# Side-chain swaps in a minibinder against integration host factor subunit beta

The starting design was a 71-residue minibinder with two helices and a short strand between them, modelled on integration host factor subunit beta, part of a DNA-bending protein from Alphaproteobacteria. All structures and outcomes here came from calculation, with nothing measured in the lab.

Target sequence: MTKSELIAQLAAENPHLRQQDIDLIVATIFEEVTAALARGQRVELRGFGAFSTKRRDPRLGRNPRTGEAVEVSAKAVPYFKPGKELRERVNEGTKPRPAAARRAAVPA

Starting binder: SKEEAEREEEEVAAAITEIMNRAAARQGRPNEPFEFRFEYEEDDSPETRRRILEEFLRTMTREGIRALEAQ

Structure prediction before any mutation:
């Protein structure tokens, strides 16, 4: 999914906003999140989840020009972890899942 | 299908990664590339992951609107 496709989906869900308004909105919130995470801070959204960073192990990447493997250094990786309330909300809004999916959810 | 859910997750994460990396560059941090990920539980079904992605996108739009109105 490209940035433009994401913006188009959000614009369709908010028909009173122009697509360029959605683009500015998305950029604004992620600029704030990016700045906070770069400082090692956590961004918590009440009743939803939290953005934070984890350390990623060094690994080999690929040079797109040559196709050669290159080393990717360890870095802080931003992630979003859905909170309990969000998980409960998305599951409450659905019919009971198939038994196979519930069975997969119970044992690790 | 599970493959479709994983592909959708990767596509959304890649879009967010691009947005965050552009923001980092504007903030003077071009040497700190982000690679954004969602942290799901192992037992999350593909349908649950898709619904989380949808709610995430709606919530980010709402929070972004609020942030713009505060400027």
């Amino acid at each position: 999914m490209t940035k433009s496709e994401l913006i188009a989906q959000l614009a369709a869900e908010n028909p009173h906003l122009r697509q360029q308004d959605i683009d500015l909105i998305v950029a604004t919130i992620f600029e704030e999140v990016t700045a906070a995470l770069a400082r090692g801070q956590r961004v918590e959204l009440r009743g939803f989840g939290a953005f934070s960073t984890k350390r990623r192990d060094p690994r080999l990447g690929r040079n797109p020009r040559t196709g050669e493997a290159v080393e990717v250094s360890a870095k802080a990786v931003p992630y979003f972890k859905p909170g309990k309330e969000l998980r409960e909300r998305v599951n409450e809004g659905t019919k009971p899942r198939p038994a196979a999916a519930r069975r997969a959810a119970v044992p690790a | 299908s599970k493959e479709e859910a994983e592909r959708e997750e990767e596509e959304v994460a890649a879009a967010i990664t691009e947005i965050m990396n552009r923001a980092a560059a504007r903030q003077g941090r071009p040497n700190e590339p982000f690679e954004f990920r969602f942290e799901y539980e192992e037992d999350d079904s593909p349908e649950t992951r898709r619904r989380i992605l949808e709610e995430f996108l709606r919530t980010m739009t709402r929070e972004g609107i609020r942030a713009l109105e505060a400027q």

The binder's first helix ran from the target's N-terminus across target F30, E31 and T34. Its strand paired with the target backbone at P78 and F80, and its second helix covered a hydrophobic patch including target F48 and F51. Each variant was compared with the reference, meaning the best design up to that point.

## The first helix and the connecting loops

The first variant combined R26K, F34Y and A67P. Binder R26 had formed a salt bridge with target E31, binder F34 had rested on target T34 and P78, and binder A67 had grazed target T28 and E32. Computed binding stayed about level, so the starting design remained the reference. The lysine and tyrosine kept their predecessors' contacts, as conservative swaps often do, while the proline had no steady partner.

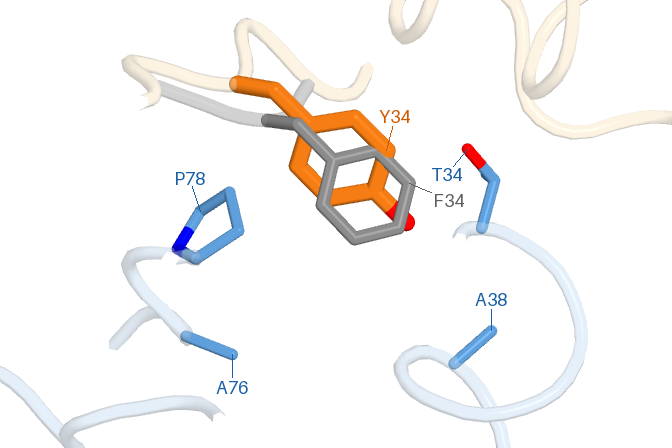
F34Y beside target T34, A38, A76 and P78, with the old side chain gray, the new one orange and target residues blue. These views use one predicted model apiece and draw its polar contacts as dashes; the text goes by what most predictions agree on, which may be fewer bonds.

E8Y replaced a first-helix glutamate that had no consistent contact with the target. This variant came out ahead in the prediction and became the reference. The tyrosine lay against target M1 and hydrogen-bonded to target Q9, so its long, polar-tipped ring probably put an idle position to use.

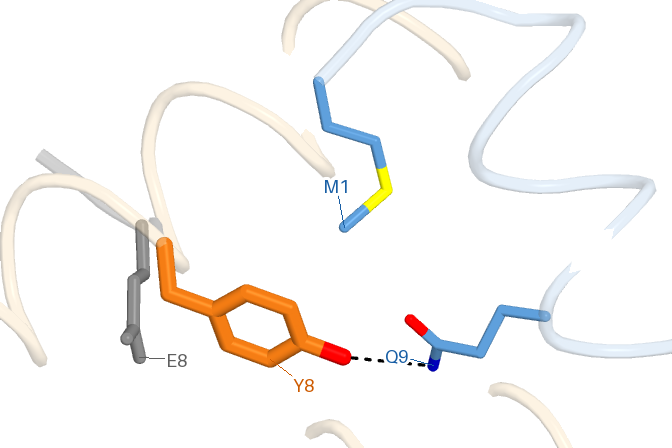
E8Y with target M1 and Q9.

F36D, T48F and A67N came together. Binder F36 had nestled among target F51, P78, Y79 and F80, binder T48 had hydrogen-bonded to target N91, and binder A67 had been peripheral. Computed binding fell sharply, and no reliable pose emerged. Putting a charge into a hydrophobic pocket was a plausible cause, though the other swaps could have contributed.

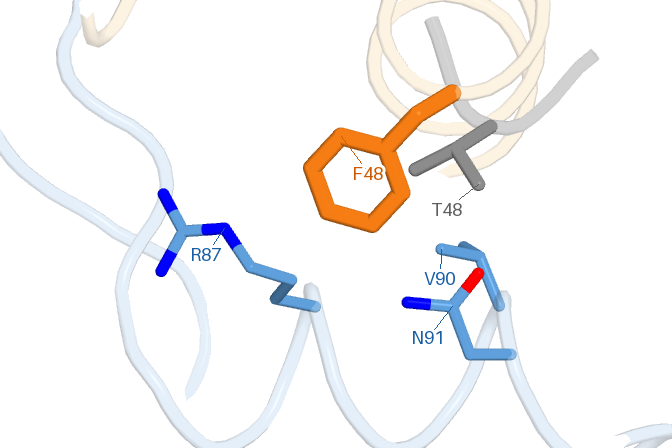
T48F near target R87, V90 and N91, with the variant laid onto the earlier design's pose.

P33E changed a loop proline that only brushed target A76. The prediction hardly moved, and the swap was not kept. The glutamate formed a salt bridge with target K75, but such pairs may be worth little where water competes for both charges.

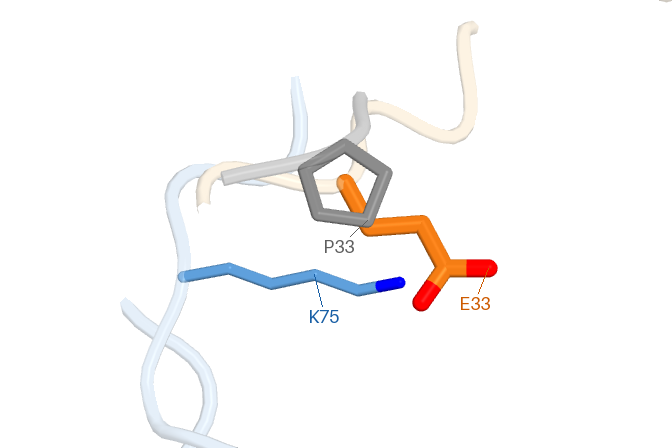
P33E with target K75.

## The ends of the two helices

The next variant paired Y40F with I65R. Binder Y40, just past the strand, had skimmed target P82, and binder I65 had leaned on target I25. The modelled interface improved, making this the reference. The phenylalanine settled onto target P82, a good match for a nonpolar ring, while the arginine still reached target I25, presumably with its aliphatic stem. Neither swap could be credited alone.

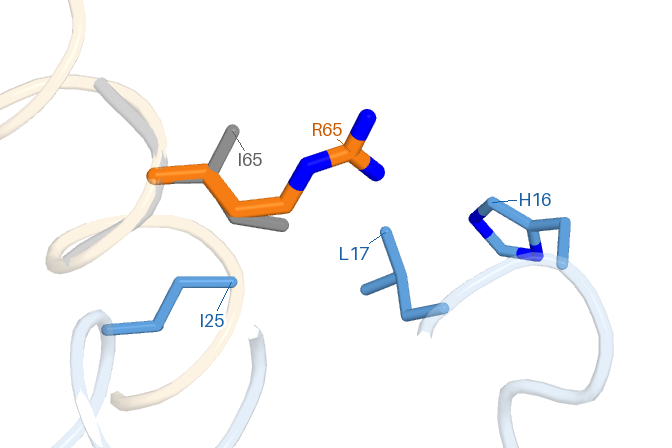
I65R among target H16, L17 and I25.

Y8E and R65I restored two original residues while leaving binder F40 in place. Binder Y8 had been hydrogen-bonding to target Q9, and binder R65 touching target I25. This variant underperformed in silico. The isoleucine held that contact, but the glutamate found no partner, consistent with the earlier value of tyrosine there.

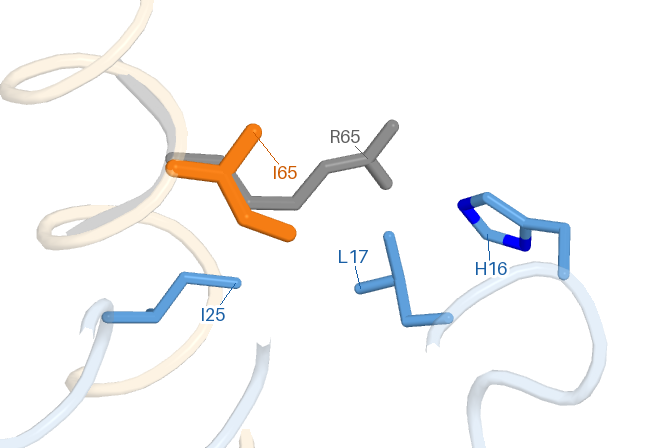
R65I among target H16, L17 and I25.

M20R, R22K and E39G followed. Binder M20 had covered target T34 and P78, and binder R22 had sat against the like-charged target K3. Binder E39 had bridged to target K54, touched target Y79 and bonded to the backbone of target F80. The variant finished far behind in the prediction. The new arginine and lysine paired with target E31 and D23, respectively, and the glycine kept only the backbone bond. The new salt bridges apparently could not offset lost packing and a floppier strand.

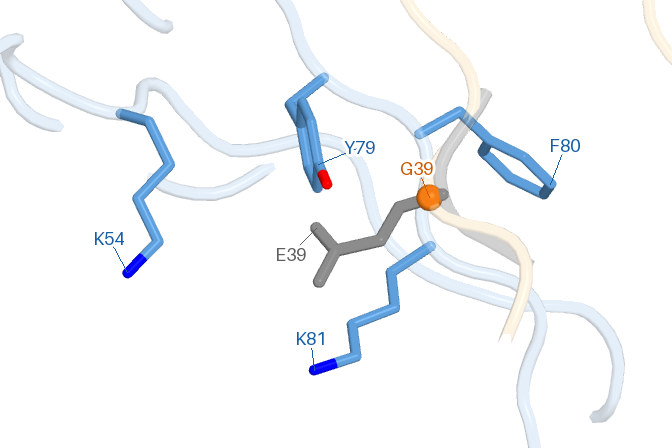
E39G beside target K54, Y79, F80 and K81.

A15I, I16L and Q27N all fell in the first helix. Binder A15 had touched target M1 and L6, binder I16 had met target F30, and binder Q27 had bonded to the backbone of target E31 while lying on target A35. Computed binding went down. The isoleucine reached target T2, K3 and L6, and the leucine stayed on target F30, but the shorter asparagine lost the hydrogen bond. That loss, or crowding near the target's N-terminus, may have been responsible.

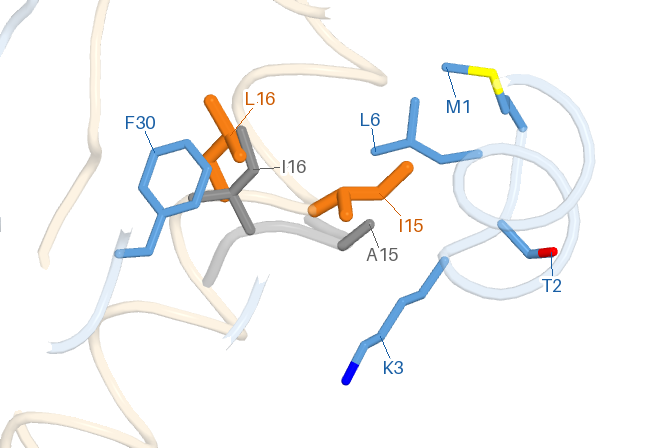
A15I and I16L with target M1, T2, K3, L6 and F30.

P33E was tried again on the current reference, where the proline grazed target K75. Once more, computed binding was essentially unchanged. This time the glutamate only skirted target K75 and A76, suggesting that its earlier salt bridge had been marginal.

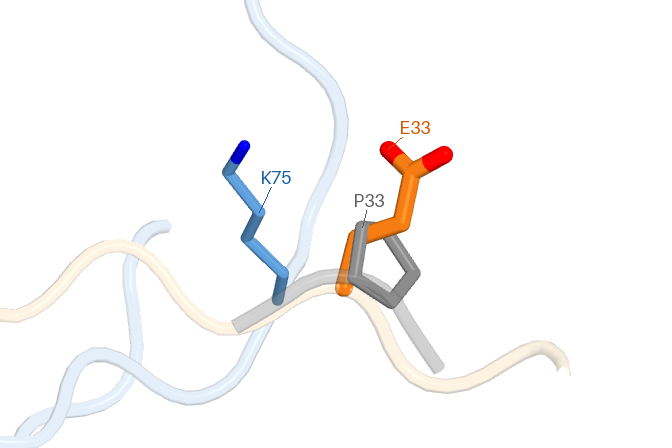
P33E near target K75.

E18K was combined with L68F. Binder E18 had lain against target K3 and hydrogen-bonded to its backbone, while binder L68 had touched target L24. The modelled interface deteriorated badly. The phenylalanine contacted target L24 and I25, but the lysine had no stable contact. Repulsion from target K3 was one possibility, and excess bulk at binder position 68 another.

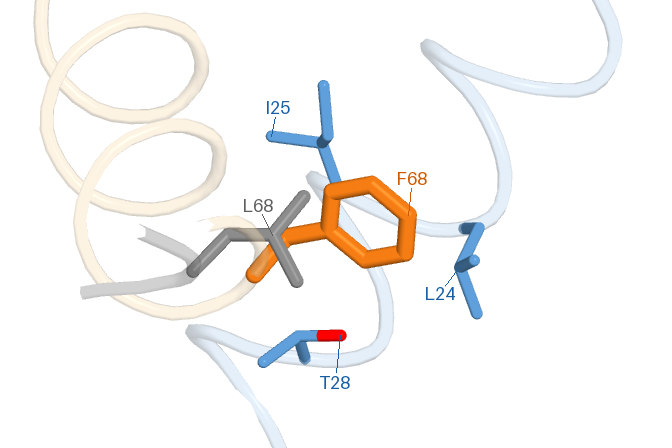
L68F against target L24, I25 and T28.

## The hydrophobic face and its borders

R29F and F36G altered the loop before the strand. Binder R29 had rested on target A38, and binder F36 had filled the pocket around target F51 and F80. The variant came out far behind, with no dependable pose predicted. Glycine would have left that pocket empty, a likely explanation, although R29F was not tested separately.

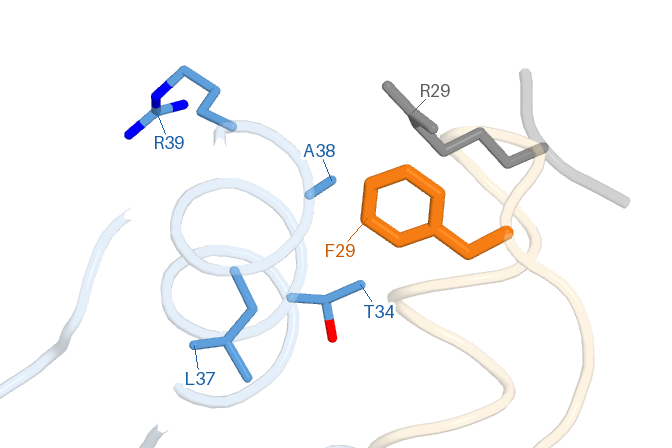
R29F near target T34, L37, A38 and R39, with the variant laid onto the earlier design's pose.

L57F and R65G changed second-helix residues that had contacted target L6 and I25, respectively. Computed binding dropped steeply. The phenylalanine touched target L6 and L10, while the glycine all but lost target I25. Glycine tends to destabilize helices, and the larger ring may also have nudged the first helix, which lost hydrogen bonds to target K3 and Q9.

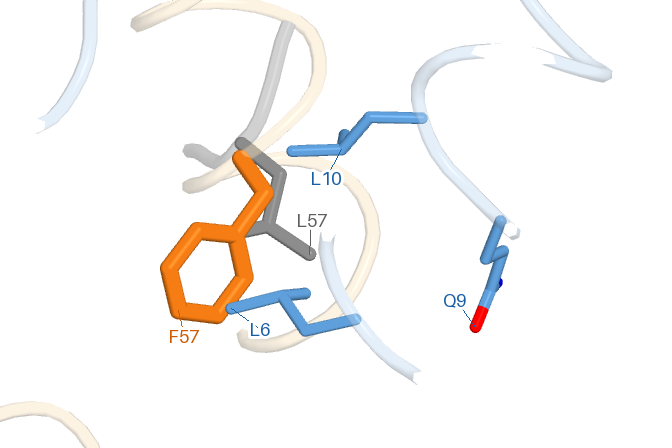
L57F with target L6, Q9 and L10.

F56M replaced the binder ring that sat among target F30, F48, F51 and F80. On its own, this swap underperformed by a wide margin in silico. Methionine reached target F48 and F80 but lost target F30 and F51. A flexible hydrophobic chain seemed a poor substitute for a broad, flat ring in this aromatic cluster.

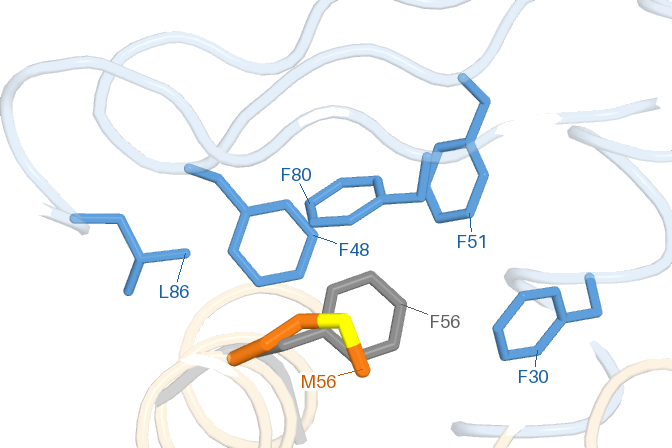
F56M among target F30, F48, F51, F80 and L86.

F36M made the same substitution at the binder residue lodged against target F51, P78, Y79 and F80. The modelled interface deteriorated. Methionine made only glancing contact with target F51, P78 and F80, so it probably underfilled the pocket. This single swap also supported the suspicion that losing binder F36 had hurt the aspartate and glycine variants.

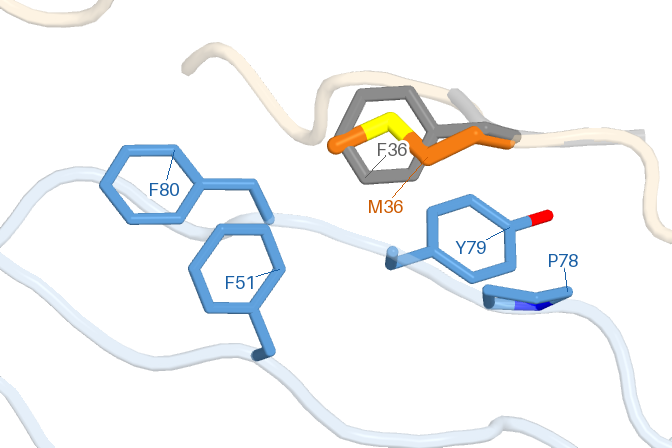
F36M with target F51, P78, Y79 and F80.

E18A, E39R and R51T were introduced together. Binder E18 had engaged target K3, binder E39 had contacted target K54, Y79 and F80, and binder R51 had lain on target V90. The prediction was roughly a tie, and the reference stood. The alanine lost contact, while the threonine stayed on target V90. The arginine kept the backbone bond and the contact with target Y79, despite facing the positive target K54. A new salt bridge between binder D43 and target R87 may have compensated, or the lost interactions may have mattered little.

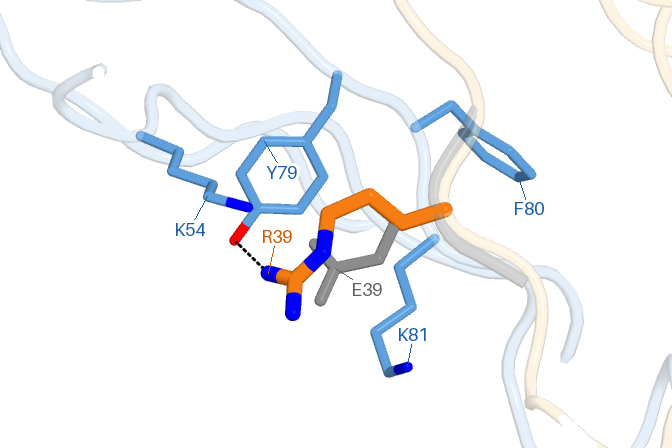
E39R beside target K54, Y79, F80 and K81.

F56H put a different ring into the cluster of target F30, F48, F51 and F80. Computed binding went down, though less than with methionine. Histidine retained target F48, F51 and F80 but missed target F30. Its flat shape probably preserved part of the fit, while its smaller size and polarity suited the site less well.

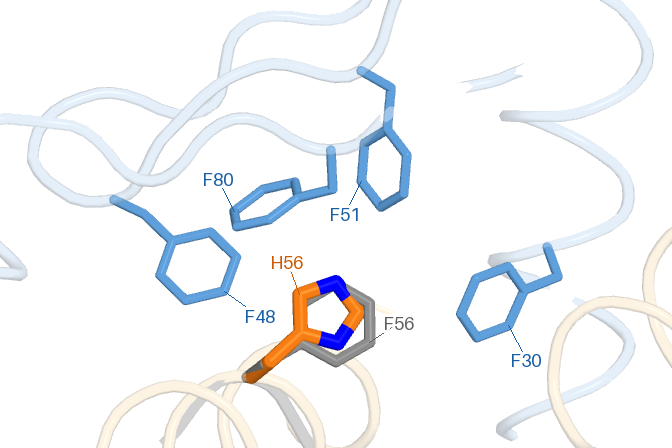
F56H among target F30, F48, F51 and F80.

## Polar positions along the helices

R62G and E63Q altered neighbors in the second helix. Binder R62 had lacked a steady partner, and binder E63 had touched target I29. The pair came out behind in the prediction. The glutamine still met target I29 and the glycine made no lasting contact, so contacts did not explain the result. A helix weakened by glycine was one possibility.

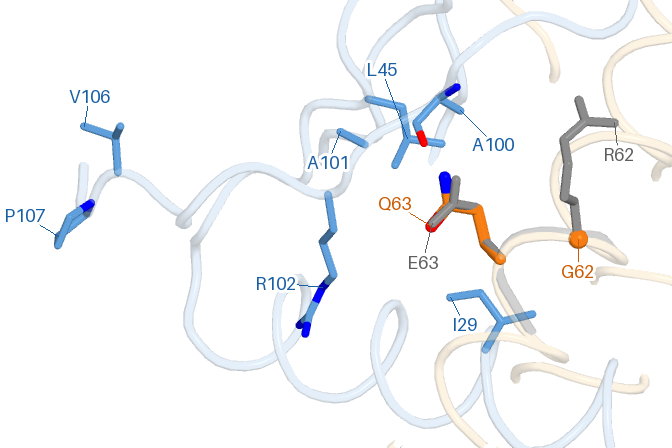
E63Q and R62G with target I29, L45 and nearby C-terminal residues including R102.

Another variant carried A5V, F34Y and T59E. Binder A5 had made no regular contact, binder F34 had rested on target T34 and P78, and binder T59 had touched target F48. It outperformed the reference in silico and replaced it. All three positions kept their previous contact patterns, while binder E63 gained target L45. That offered little explanation, and F34Y had already appeared in a neutral combination, so the source of the gain remained unclear.

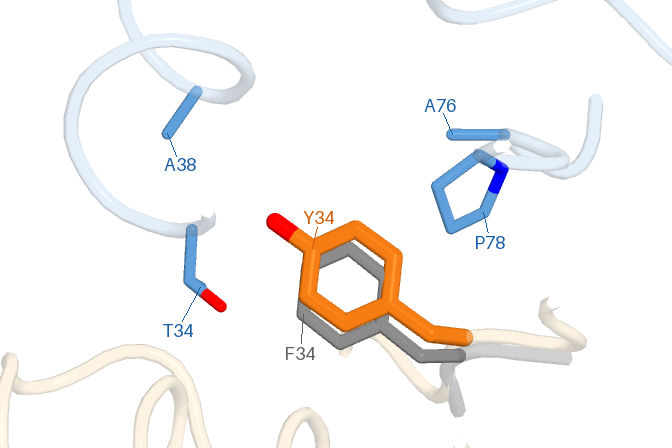
F34Y beside target T34, A38, A76 and P78.

R22E reversed the charge of the binder arginine lying against target K3. Computed binding went up, and the swap was kept. The glutamate formed a salt bridge with that lysine, so the gain most likely came from turning a repulsion into an attraction.

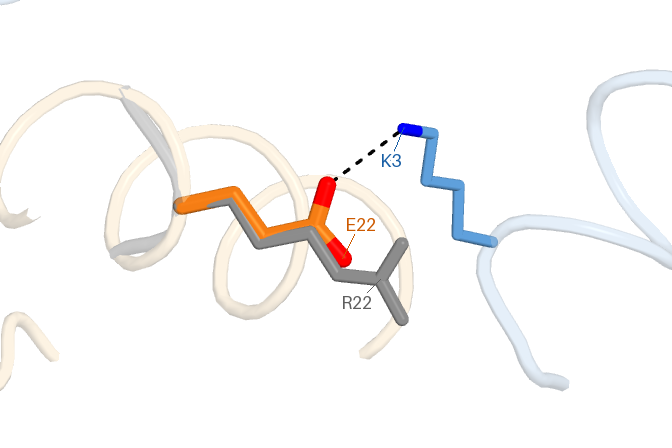
R22E with target K3.

## The whole interface

The R22E variant was the best design overall, far ahead of the start in the prediction and with a confidently modelled interface. It carried A5V, E8Y, R22E, F34Y, Y40F, T59E and I65R.

Final binder: SKEEVERYEEEVAAAITEIMNEAAARQGRPNEPYEFRFEFEEDDSPETRRRILEEFLREMTREGRRALEAQ

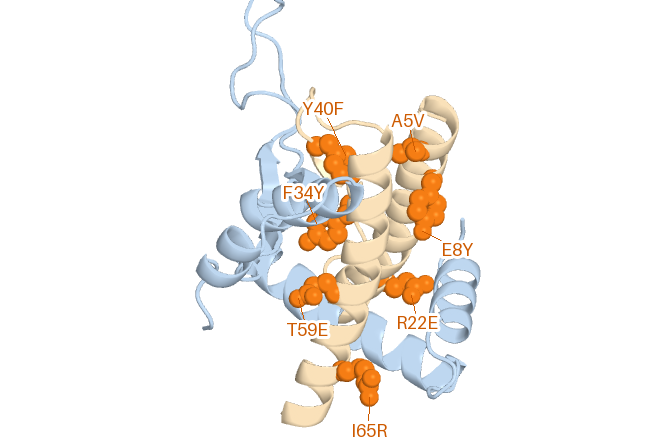
The final complex, with the target pale blue, the binder pale orange and side chains that differ from the start as orange spheres.

Above all, the predictions favored phenylalanine at binder positions 36 and 56, filling the hydrophobic face formed by target F30, F48, F51, P78 and F80. Binder I16, I19, M20 and M60 surrounded that core, and binder positions 37 and 39 paired with the target's strand through their backbones.

Near the target's N-terminus, the predictions favored tyrosine at binder position 8, reaching target Q9, and glutamate at binder position 22, facing target K3. Phenylalanine at binder position 40 and arginine at 65 were favored as a pair, while A5V, F34Y and T59E earned their place only as a group. An added charge at binder position 33 brought no predicted benefit.

The changes to avoid, on these predictions, were smaller or more polar replacements for either core phenylalanine. Positive charge beside target K3 and glycine in the strand or second helix also looked unfavorable, although the glycine evidence came entirely from combined swaps.